Mutations in a nanobody directed at the small subunit of nitrite reductase

The nanobody covered a surface of the nitrite reductase (NAD(P)H) small subunit made up of a short helix, neighbouring strands and loops, where acidic side chains lay among hydrophobic ones. All structures and binding outcomes here were in silico predictions, with designs compared by a model's score for the interface.

Target sequence: MDSKTKIKVSSIDSLTPLIGKKVVIEDKEIGLFLTEDGQIHAIQNRCPHKDGPLSEGTVSGDYVYCPLHDQKIDMNTGLVQSPDTGCVEVYQAVIHDGDVYICL

Starting nanobody: QVQLVESGGGLVQAGDSLRLSCAASGRTDSLYFMGWFRQAPGKERERVASIFLRPGYTDYADSVKGRFTISRDNAKRTLYLQMNTLKPEDTAVYYCAARDFDMKKYWGQGTQVTVSS

Predicted structure:
């Protein structure tokens, strides 16, 4: 496929800063996050170590902390931060006219 | 297509107050976020205060909580930062920022605030 499909998943007005929102698209579980500086992140919602739901985790800046074991994940890169290891998939989120789309 | 212009900076003494203004022009009805950021020499730019325009949710960095207040006058398209009980560590260039519903981010040129002890 030469281009990715944009799928509408939310509106900006339904997101609460620092509170993740779980969306399910084509059997993918994705966490949406609005940061305190207005950035939107979309990442794989399942933490790689114990499958914790990242949408229920604490958000600080561009990081989310897994609710099960406090693993710190950089939402820009998808990388779990030292001393832990692993990664989650990062999705491109696009906002158009107040609606949030994820590119798959 | 949004322009932001800060004003109100200056040289003050510790304990003083200042009020910063950010005049927004252009297509401001498409904004969902505005905020104040600051950058001290040799340091990274940091968030000071945020306002999400729907429904008006505000948030503050811990270092300014209780001393600074962000507000907006929708009729005048102006964002304010009231800075009370200023400290030398508040010395920085202060920037107004906004985000529109297409995720574009807009920055002002900055206004210098210098707090002497």
């Amino acid at each position: 496929m030469d281009s990715k499909t944009k799928i509408k998943v939310s509106s900006i007005d339904s997101l609460t800063p620092l509170i993740g929102k779980k969306v399910v698209i084509e059997d993918k579980e994705i966490g949406l996050f609005l940061t305190e500086d207005g950035q939107i992140h979309a990442i794989q919602n399942r933490c790689p170590h114990k499958d914790g739901p990242l949408s229920e985790g604490t958000v600080s800046g561009d990081y989310v902390y897994c609710p099960l074991h406090d693993q710190k994940i950089d939402m820009n890169t998808g990388l779990v931060q030292s001393p832990d290891t692993g990664c989650v998939e990062v999705y491109q989120a696009v906002i158009h006219d107040g609606d949030v789309y994820i590119c798959l | 297509q949004v322009q932001l212009v800060e004003s109100g900076g200056g040289l003050v003494q510790a304990g003083d107050s200042l009020r910063l203004s950010c005049a927004a022009s252009g297509r401001t009805d498409s904004l969902y976020f505005m905020g104040w950021f600051r950058q001290a020499p040799g340091k990274e730019r940091e968030r000071v205060a945020s306002i999400f325009l729907r429904p008006g949710y505000t948030d503050y960095a811990d270092s300014v909580k209780g001393r600074f207040t962000i507000s907006r006058d929708n009729a005048k398209r102006t964002l304010y930062l009231q800075m009370n009980t200023l400290k030398p560590e508040d010395t920085a260039v202060y920037y107004c920022a906004a985000r529109d519903f297409d995720m574009k981010k807009y920055w002002g040129q900055g206004t210098q605030v210098t707090v002497s002890s």

Each candidate was made from, and compared with, the incumbent, the best design up to that point. Residues belong to the nanobody unless assigned to the target.

The first candidate carried leucine in place of Tyr32 in CDR1 and asparagine in place of Phe101 in CDR3. Both rings had touched target Ile12, and Tyr32 had hydrogen-bonded to the backbone of target Gly38. It was far inferior by the score. No reliable pose emerged, suggesting that at least one ring was important.

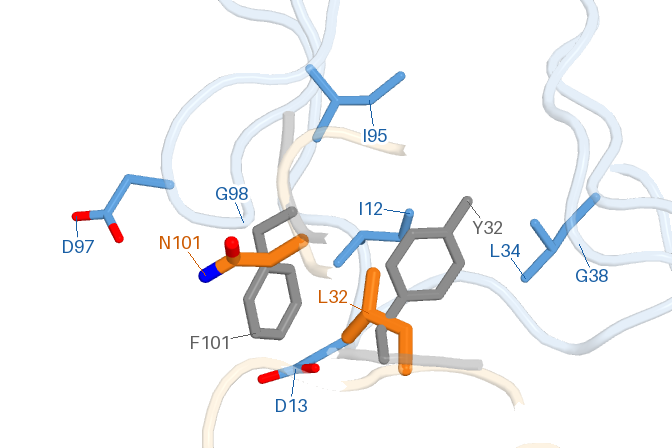
Leucine in place of Tyr32 and asparagine in place of Phe101, with old side chains gray, new ones orange and target residues, including Ile12 and Gly38, blue. Dashes in these pictures mark polar contacts in a single prediction; a bond that most other predictions lack is treated as absent in the text.

Next came tyrosine in place of Asp102, a CDR3 residue that had only grazed target Ile95, His96 and Asp97. Far superior by the score, this candidate became the incumbent. Tyr102 lay against target His96 and hydrogen-bonded to target Asp97, while Arg99 gained a salt bridge to target Asp37. The mutation probably both added packing and relieved repulsion between acids.

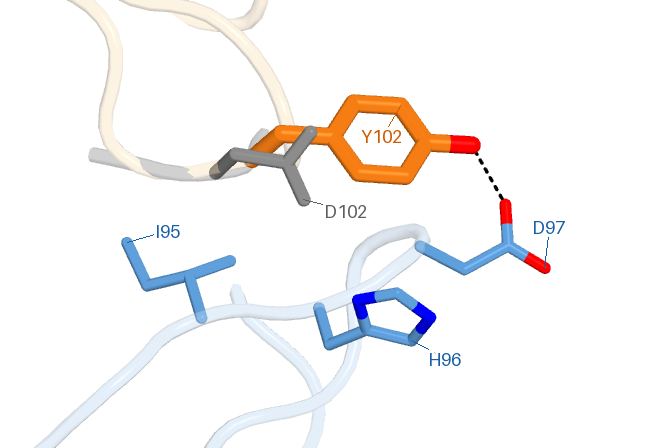
Tyrosine in place of Asp102, with target Ile95, His96 and Asp97.

The third candidate combined phenylalanine in place of Tyr57, a CDR2 residue resting on target Pro17, with tyrosine in place of Phe101, which touched target Ile12, Asp13, Asp97 and Gly98. It was superior by the score, and both mutations were kept. Packing persisted at both sites, and Tyr101 hydrogen-bonded to target Asp13, which lost its salt bridge with Arg54. The new bond may have helped, but neither mutation was tested alone.

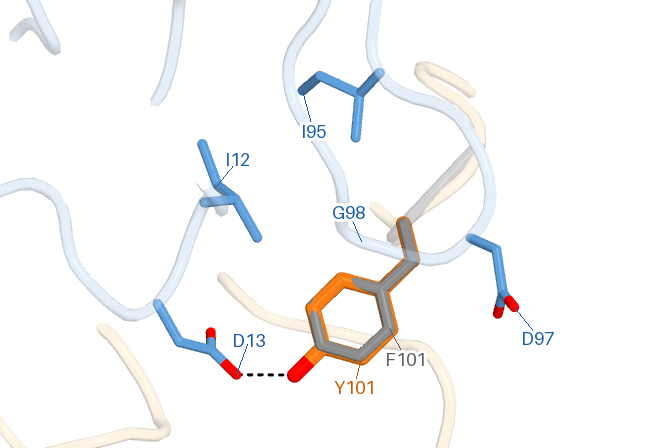
Tyrosine in place of Phe101, with target Ile12, Asp13 and Asp97.

In CDR2, proline in place of Arg54 was paired with glutamine in place of Asp59. Arg54 had touched target Asp13, and Asp59 had sat against the like-charged target Glu36. By the score, the result was far inferior. The nanobody shifted, bringing Pro54 to target Asp97 and Gln59 to target Pro17. Proline may have distorted the loop, outweighing any relief of repulsion.

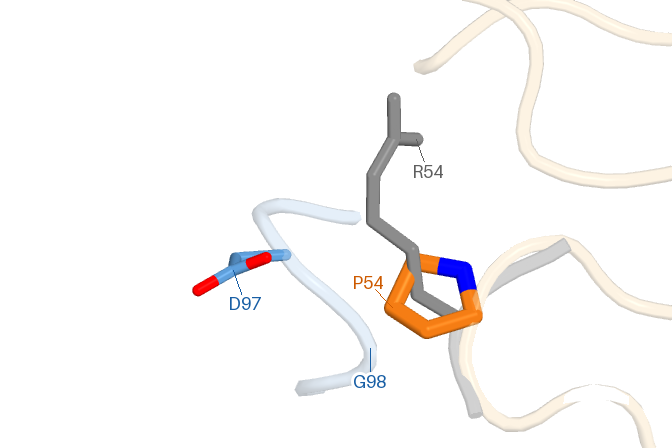
Proline in place of Arg54, with target Asp97 and Gly98.

Lysine in place of Tyr101 and glycine in place of Tyr102 changed the rings that bonded to target Asp13 and Asp97, respectively. This candidate proved far inferior by the score. In an altered pose, Lys101 only brushed target Val94 and Ile95, and Gly102 made no lasting contact. Positive charge apparently could not substitute for the two rings.

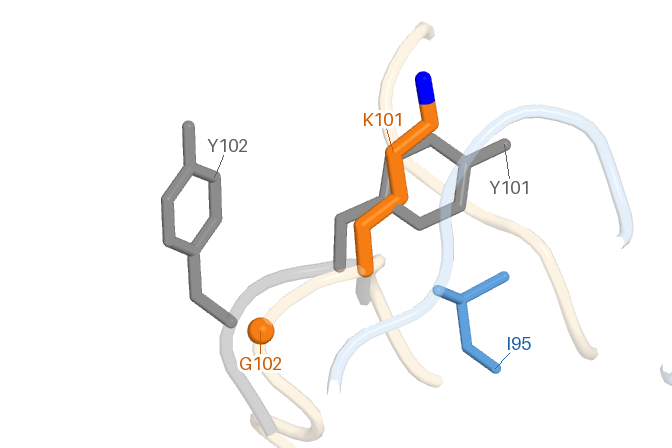
Lysine in place of Tyr101 and glycine in place of Tyr102, with target Ile95.

The sixth candidate had leucine in place of Phe57, on target Pro17, and glutamine in place of Arg99, the CDR3 residue holding target Asp37 by both side chain and backbone. It was far inferior by the score and could not be placed with confidence. Neutral glutamine cannot form a salt bridge, a plausible cause, although the lost ring may also have mattered.

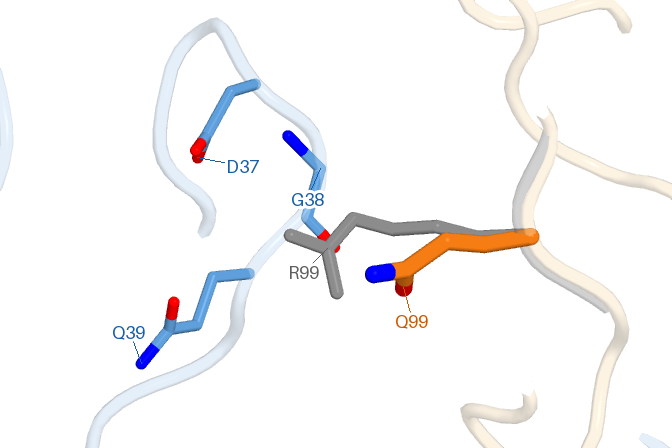
Glutamine in place of Arg99, with target Asp37, Gly38 and Gln39.

Glutamine in place of Arg99 was then combined with arginine in place of Tyr101, altering partners of target Asp37 and Asp13. The score marked this pair as far inferior. The pose was uncertain, but an arginine two positions along evidently did not compensate for what had been removed.

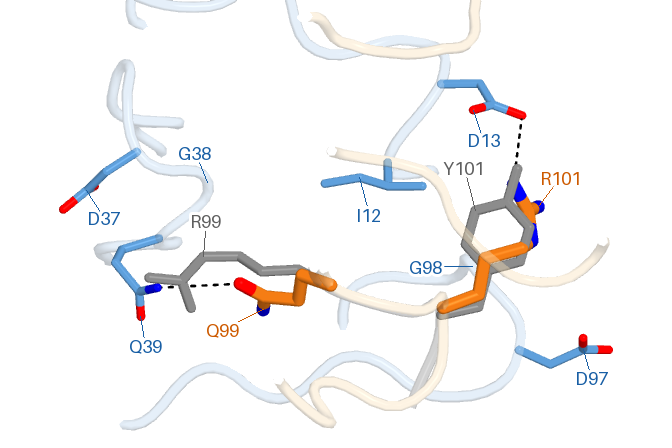
Glutamine in place of Arg99 and arginine in place of Tyr101, with target Asp13, Asp37 and Asp97.

Another candidate carried lysine in place of Arg99 and histidine in place of Tyr102, residues that had bonded to target Asp37 and Asp97. It was inferior by the score. Lys99 kept the hydrogen bond to the backbone of target Asp37 but lost the salt bridge, while His102 still lay against target His96 and Asp97. Arginine's broad guanidinium group may fit better than lysine's amine, though histidine could share the blame.

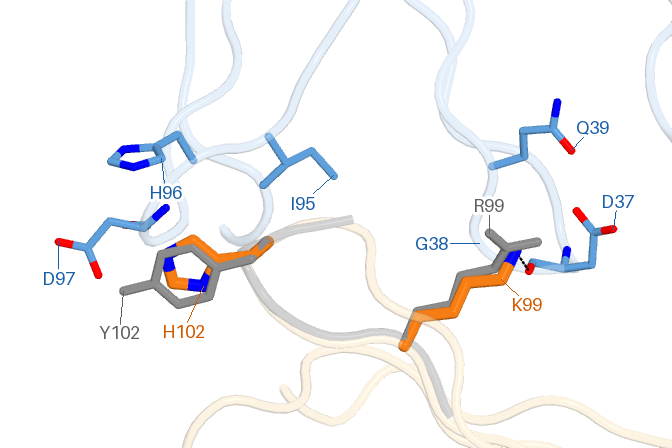
Lysine in place of Arg99 and histidine in place of Tyr102, with target Asp37, His96 and Asp97.

In CDR1, methionine in place of Tyr32 accompanied arginine in place of Phe33. Tyr32 had contacted target Ile12, Gly38 and Ile95, and Phe33 had covered target Asp37 and Gly38. The candidate was far inferior by the score, with no dependable pose. Flat rings may suit the backbone left exposed at the target's glycine better than flexible chains do.

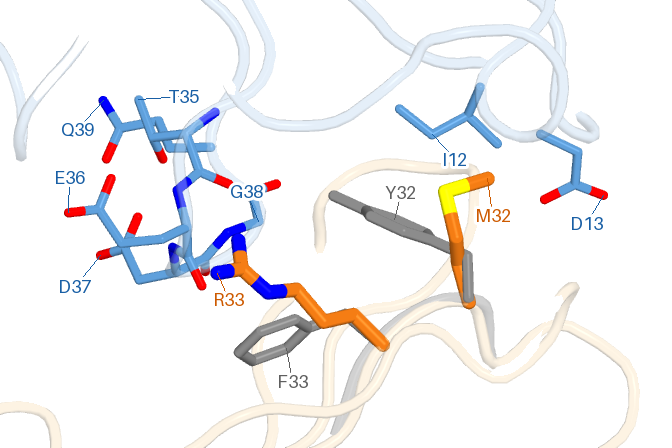
Methionine in place of Tyr32 and arginine in place of Phe33, with target Ile12, Asp37 and Gly38.

The tenth candidate introduced tyrosine in place of Arg54, which touched target Asp13, and asparagine in place of Pro55, which had no stable contact. It was superior by the score and became the incumbent. Tyr54 packed against target Ile12 and Asp13 and hydrogen-bonded to the target backbone at Ile12 and Leu15, and Phe57 now reached target Leu18. Asn55 made little contact, so tyrosine seemed the likelier contributor, although removing proline may have freed the loop.

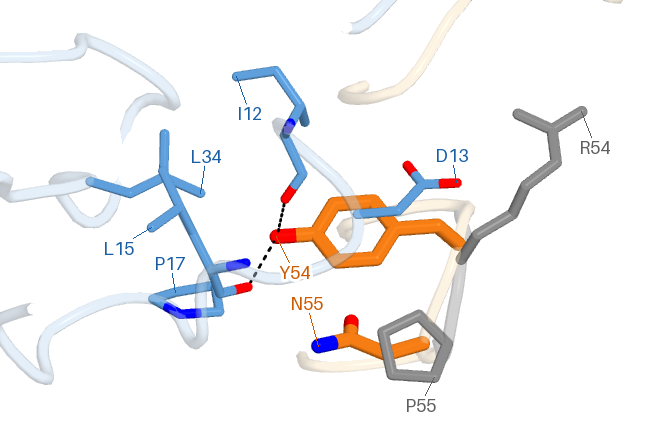
Tyrosine in place of Arg54 and asparagine in place of Pro55, with target Ile12, Asp13, Leu15 and Pro17.

Methionine in place of Asn55 changed a residue that skimmed target Leu15 and Pro17. By the score, it was inferior. Met55 packed against target Thr16 and Pro17, while Tyr32 lost touch with target Ile95. These contacts did not clearly explain the decline.

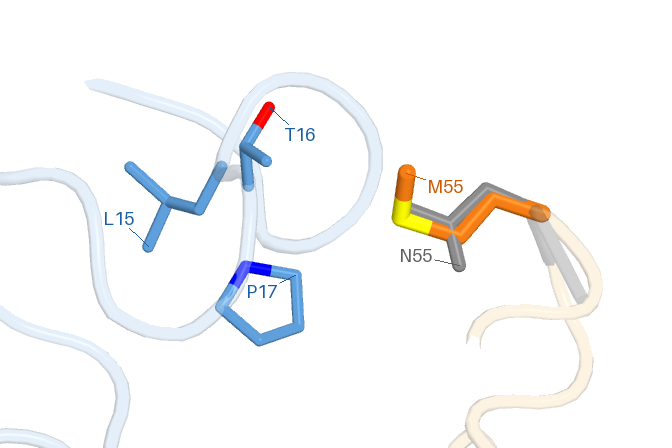
Methionine in place of Asn55, with target Leu15, Thr16 and Pro17.

Lysine in place of Tyr32 altered the residue that lay against target Ile12 and Ile95 and bonded to target Gly38. This single mutation was far inferior by the score and left no credible pose. A charged amine was probably a poor replacement for a ring beside two hydrophobic side chains.

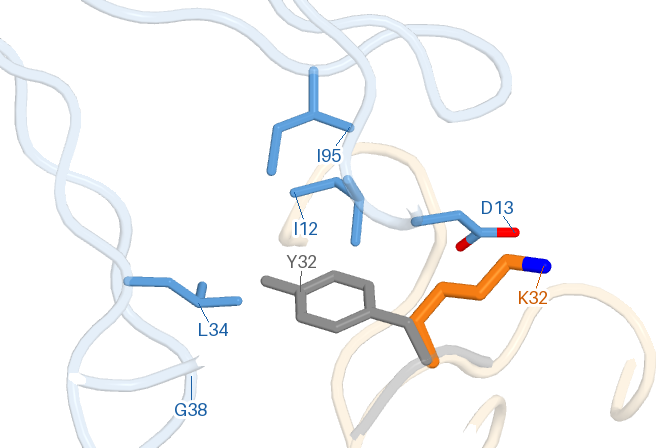
Lysine in place of Tyr32, with target Ile12, Gly38 and Ile95.

Proline in place of Phe57 came with aspartate in place of Tyr102. The first ring had covered target Pro17 and Leu18, and the second target His96 and Asp97. The pair was far inferior by the score. The nanobody moved, leaving Pro57 just within reach of target Asp13 and Asp102 without a steady partner. Lost packing and renewed repulsion were likely causes.

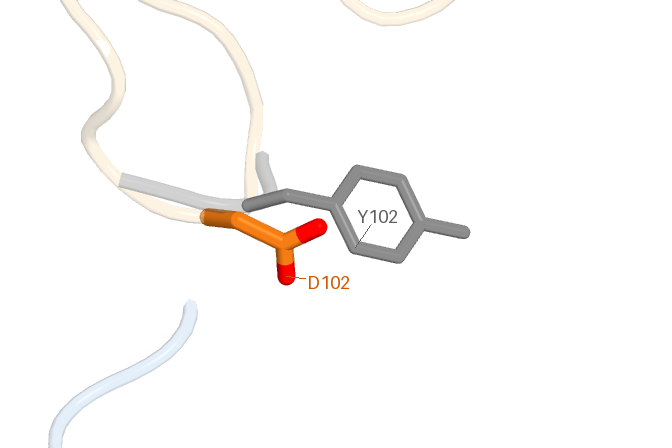
Close-up of aspartate in place of Tyr102.

Aspartate in place of Tyr102 was also tried with phenylalanine in place of Tyr54, changing the partners of target Asp97 and of the target backbone at Ile12 and Leu15. This candidate was inferior by the score. Phe54 kept the packing without the hydrogen bonds, and Asp102 bonded to the backbone of target Asp97 but no longer covered target His96. Either loss could have contributed.

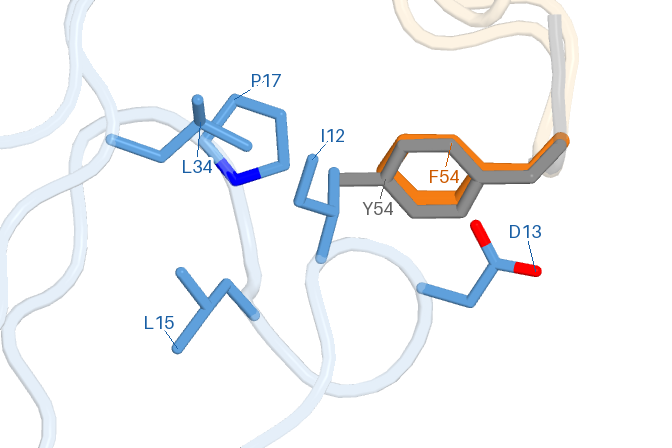
Phenylalanine in place of Tyr54, with target Ile12, Asp13 and Leu15.

The fifteenth candidate had tryptophan in place of Phe33, over target Asp37 and Gly38, and glycine in place of Met103, a CDR3 residue lying along target Ala93 to Ile95. The score was essentially level, and the incumbent stayed. Trp33 added a hydrogen bond to the backbone of target Glu36, Lys105 formed a salt bridge with target Asp37, and Gly103 retained little contact. Gains and losses may have cancelled, or neither mutation mattered much.

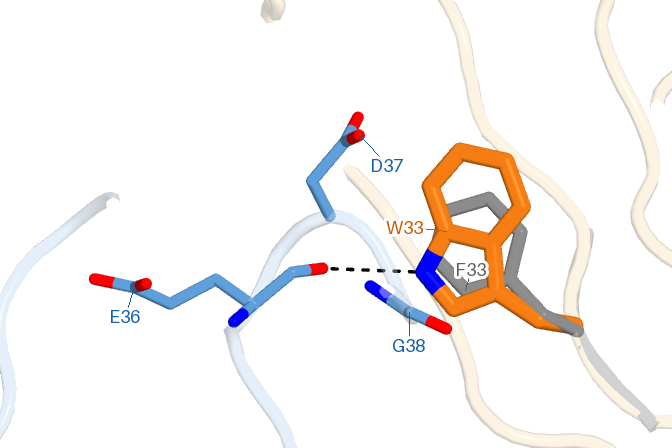
Tryptophan in place of Phe33, with target Glu36, Asp37 and Gly38.

Arginine in place of Phe52 was joined by tryptophan in place of Met103. Phe52, in CDR2, had nestled among target Pro17, Leu34, Glu36 and Gly38, while Met103 had lined the target strand around Val94. The outcome was far inferior by the score, and no pose could be trusted. Charge in a partly hydrophobic site, or excess bulk at 103, may have been responsible.

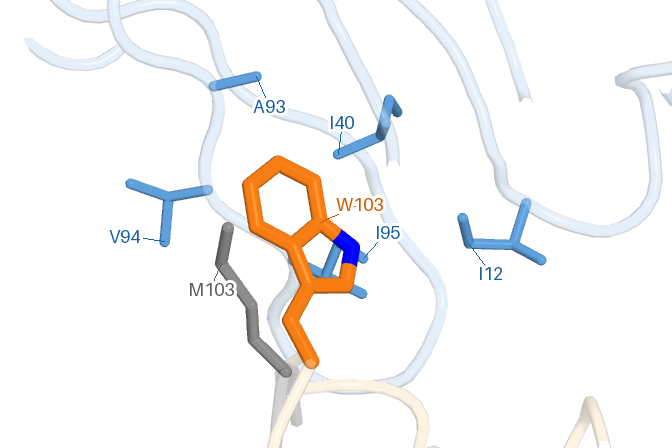
Tryptophan in place of Met103, with target Ile40, Ala93, Val94 and Ile95.

Tryptophan in place of Phe52 and isoleucine in place of Asn55 changed a close and a marginal neighbour of target Pro17. By the score, this candidate was far inferior. Its placement was unresolved; the larger ring may not have fitted, although an effect of isoleucine could not be excluded.

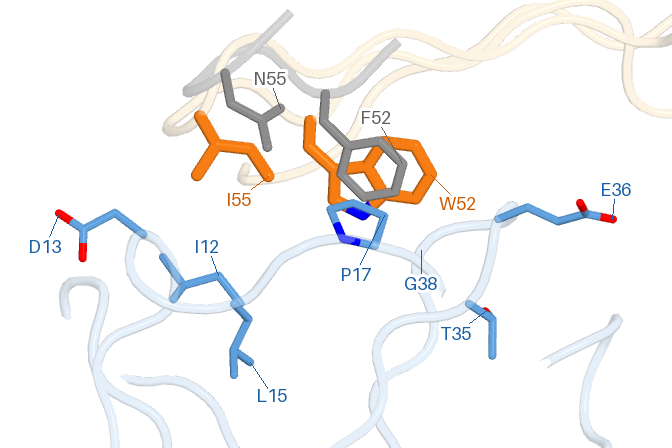
Tryptophan in place of Phe52 and isoleucine in place of Asn55, with target Leu15, Pro17 and Glu36.

The best design was the tenth candidate, far superior to the start by the score. It carried the new residues Tyr54, Asn55, Phe57, Tyr101 and Tyr102.

Final nanobody: QVQLVESGGGLVQAGDSLRLSCAASGRTDSLYFMGWFRQAPGKERERVASIFLYNGFTDYADSVKGRFTISRDNAKRTLYLQMNTLKPEDTAVYYCAARDYYMKKYWGQGTQVTVSS

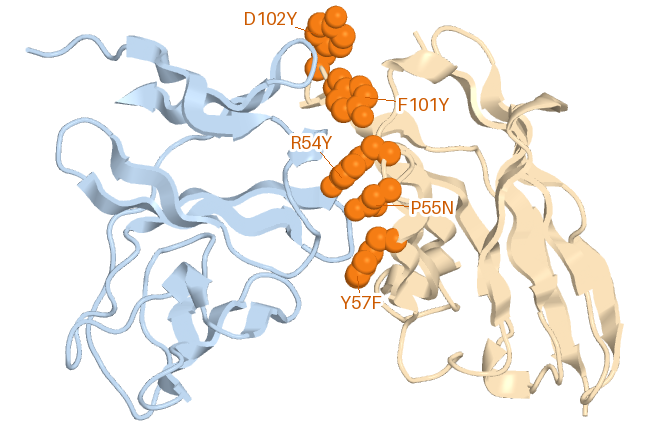
The final complex, with the target pale blue, the nanobody pale orange and side chains that differ from the start as orange spheres.

Overall, the predictions favored aromatic side chains that both packed and hydrogen-bonded. Single mutations gave the clearest support for Tyr32, beside target Ile12 and Gly38, and Tyr102, against target His96 and Asp97. Paired mutations pointed to tyrosines at 54 and 101 around target Ile12 and Asp13, phenylalanines at 52 and 57 around target Pro17, a ring at 33, and arginine at 99 for target Asp37. Although the surface was acidic, the predictions disfavored candidates that exchanged interface rings for lysine or arginine. They also argued against aspartate at 102 and methionine at 55 and, less certainly, against proline at 54 or 57 and tryptophan at 52 or 103.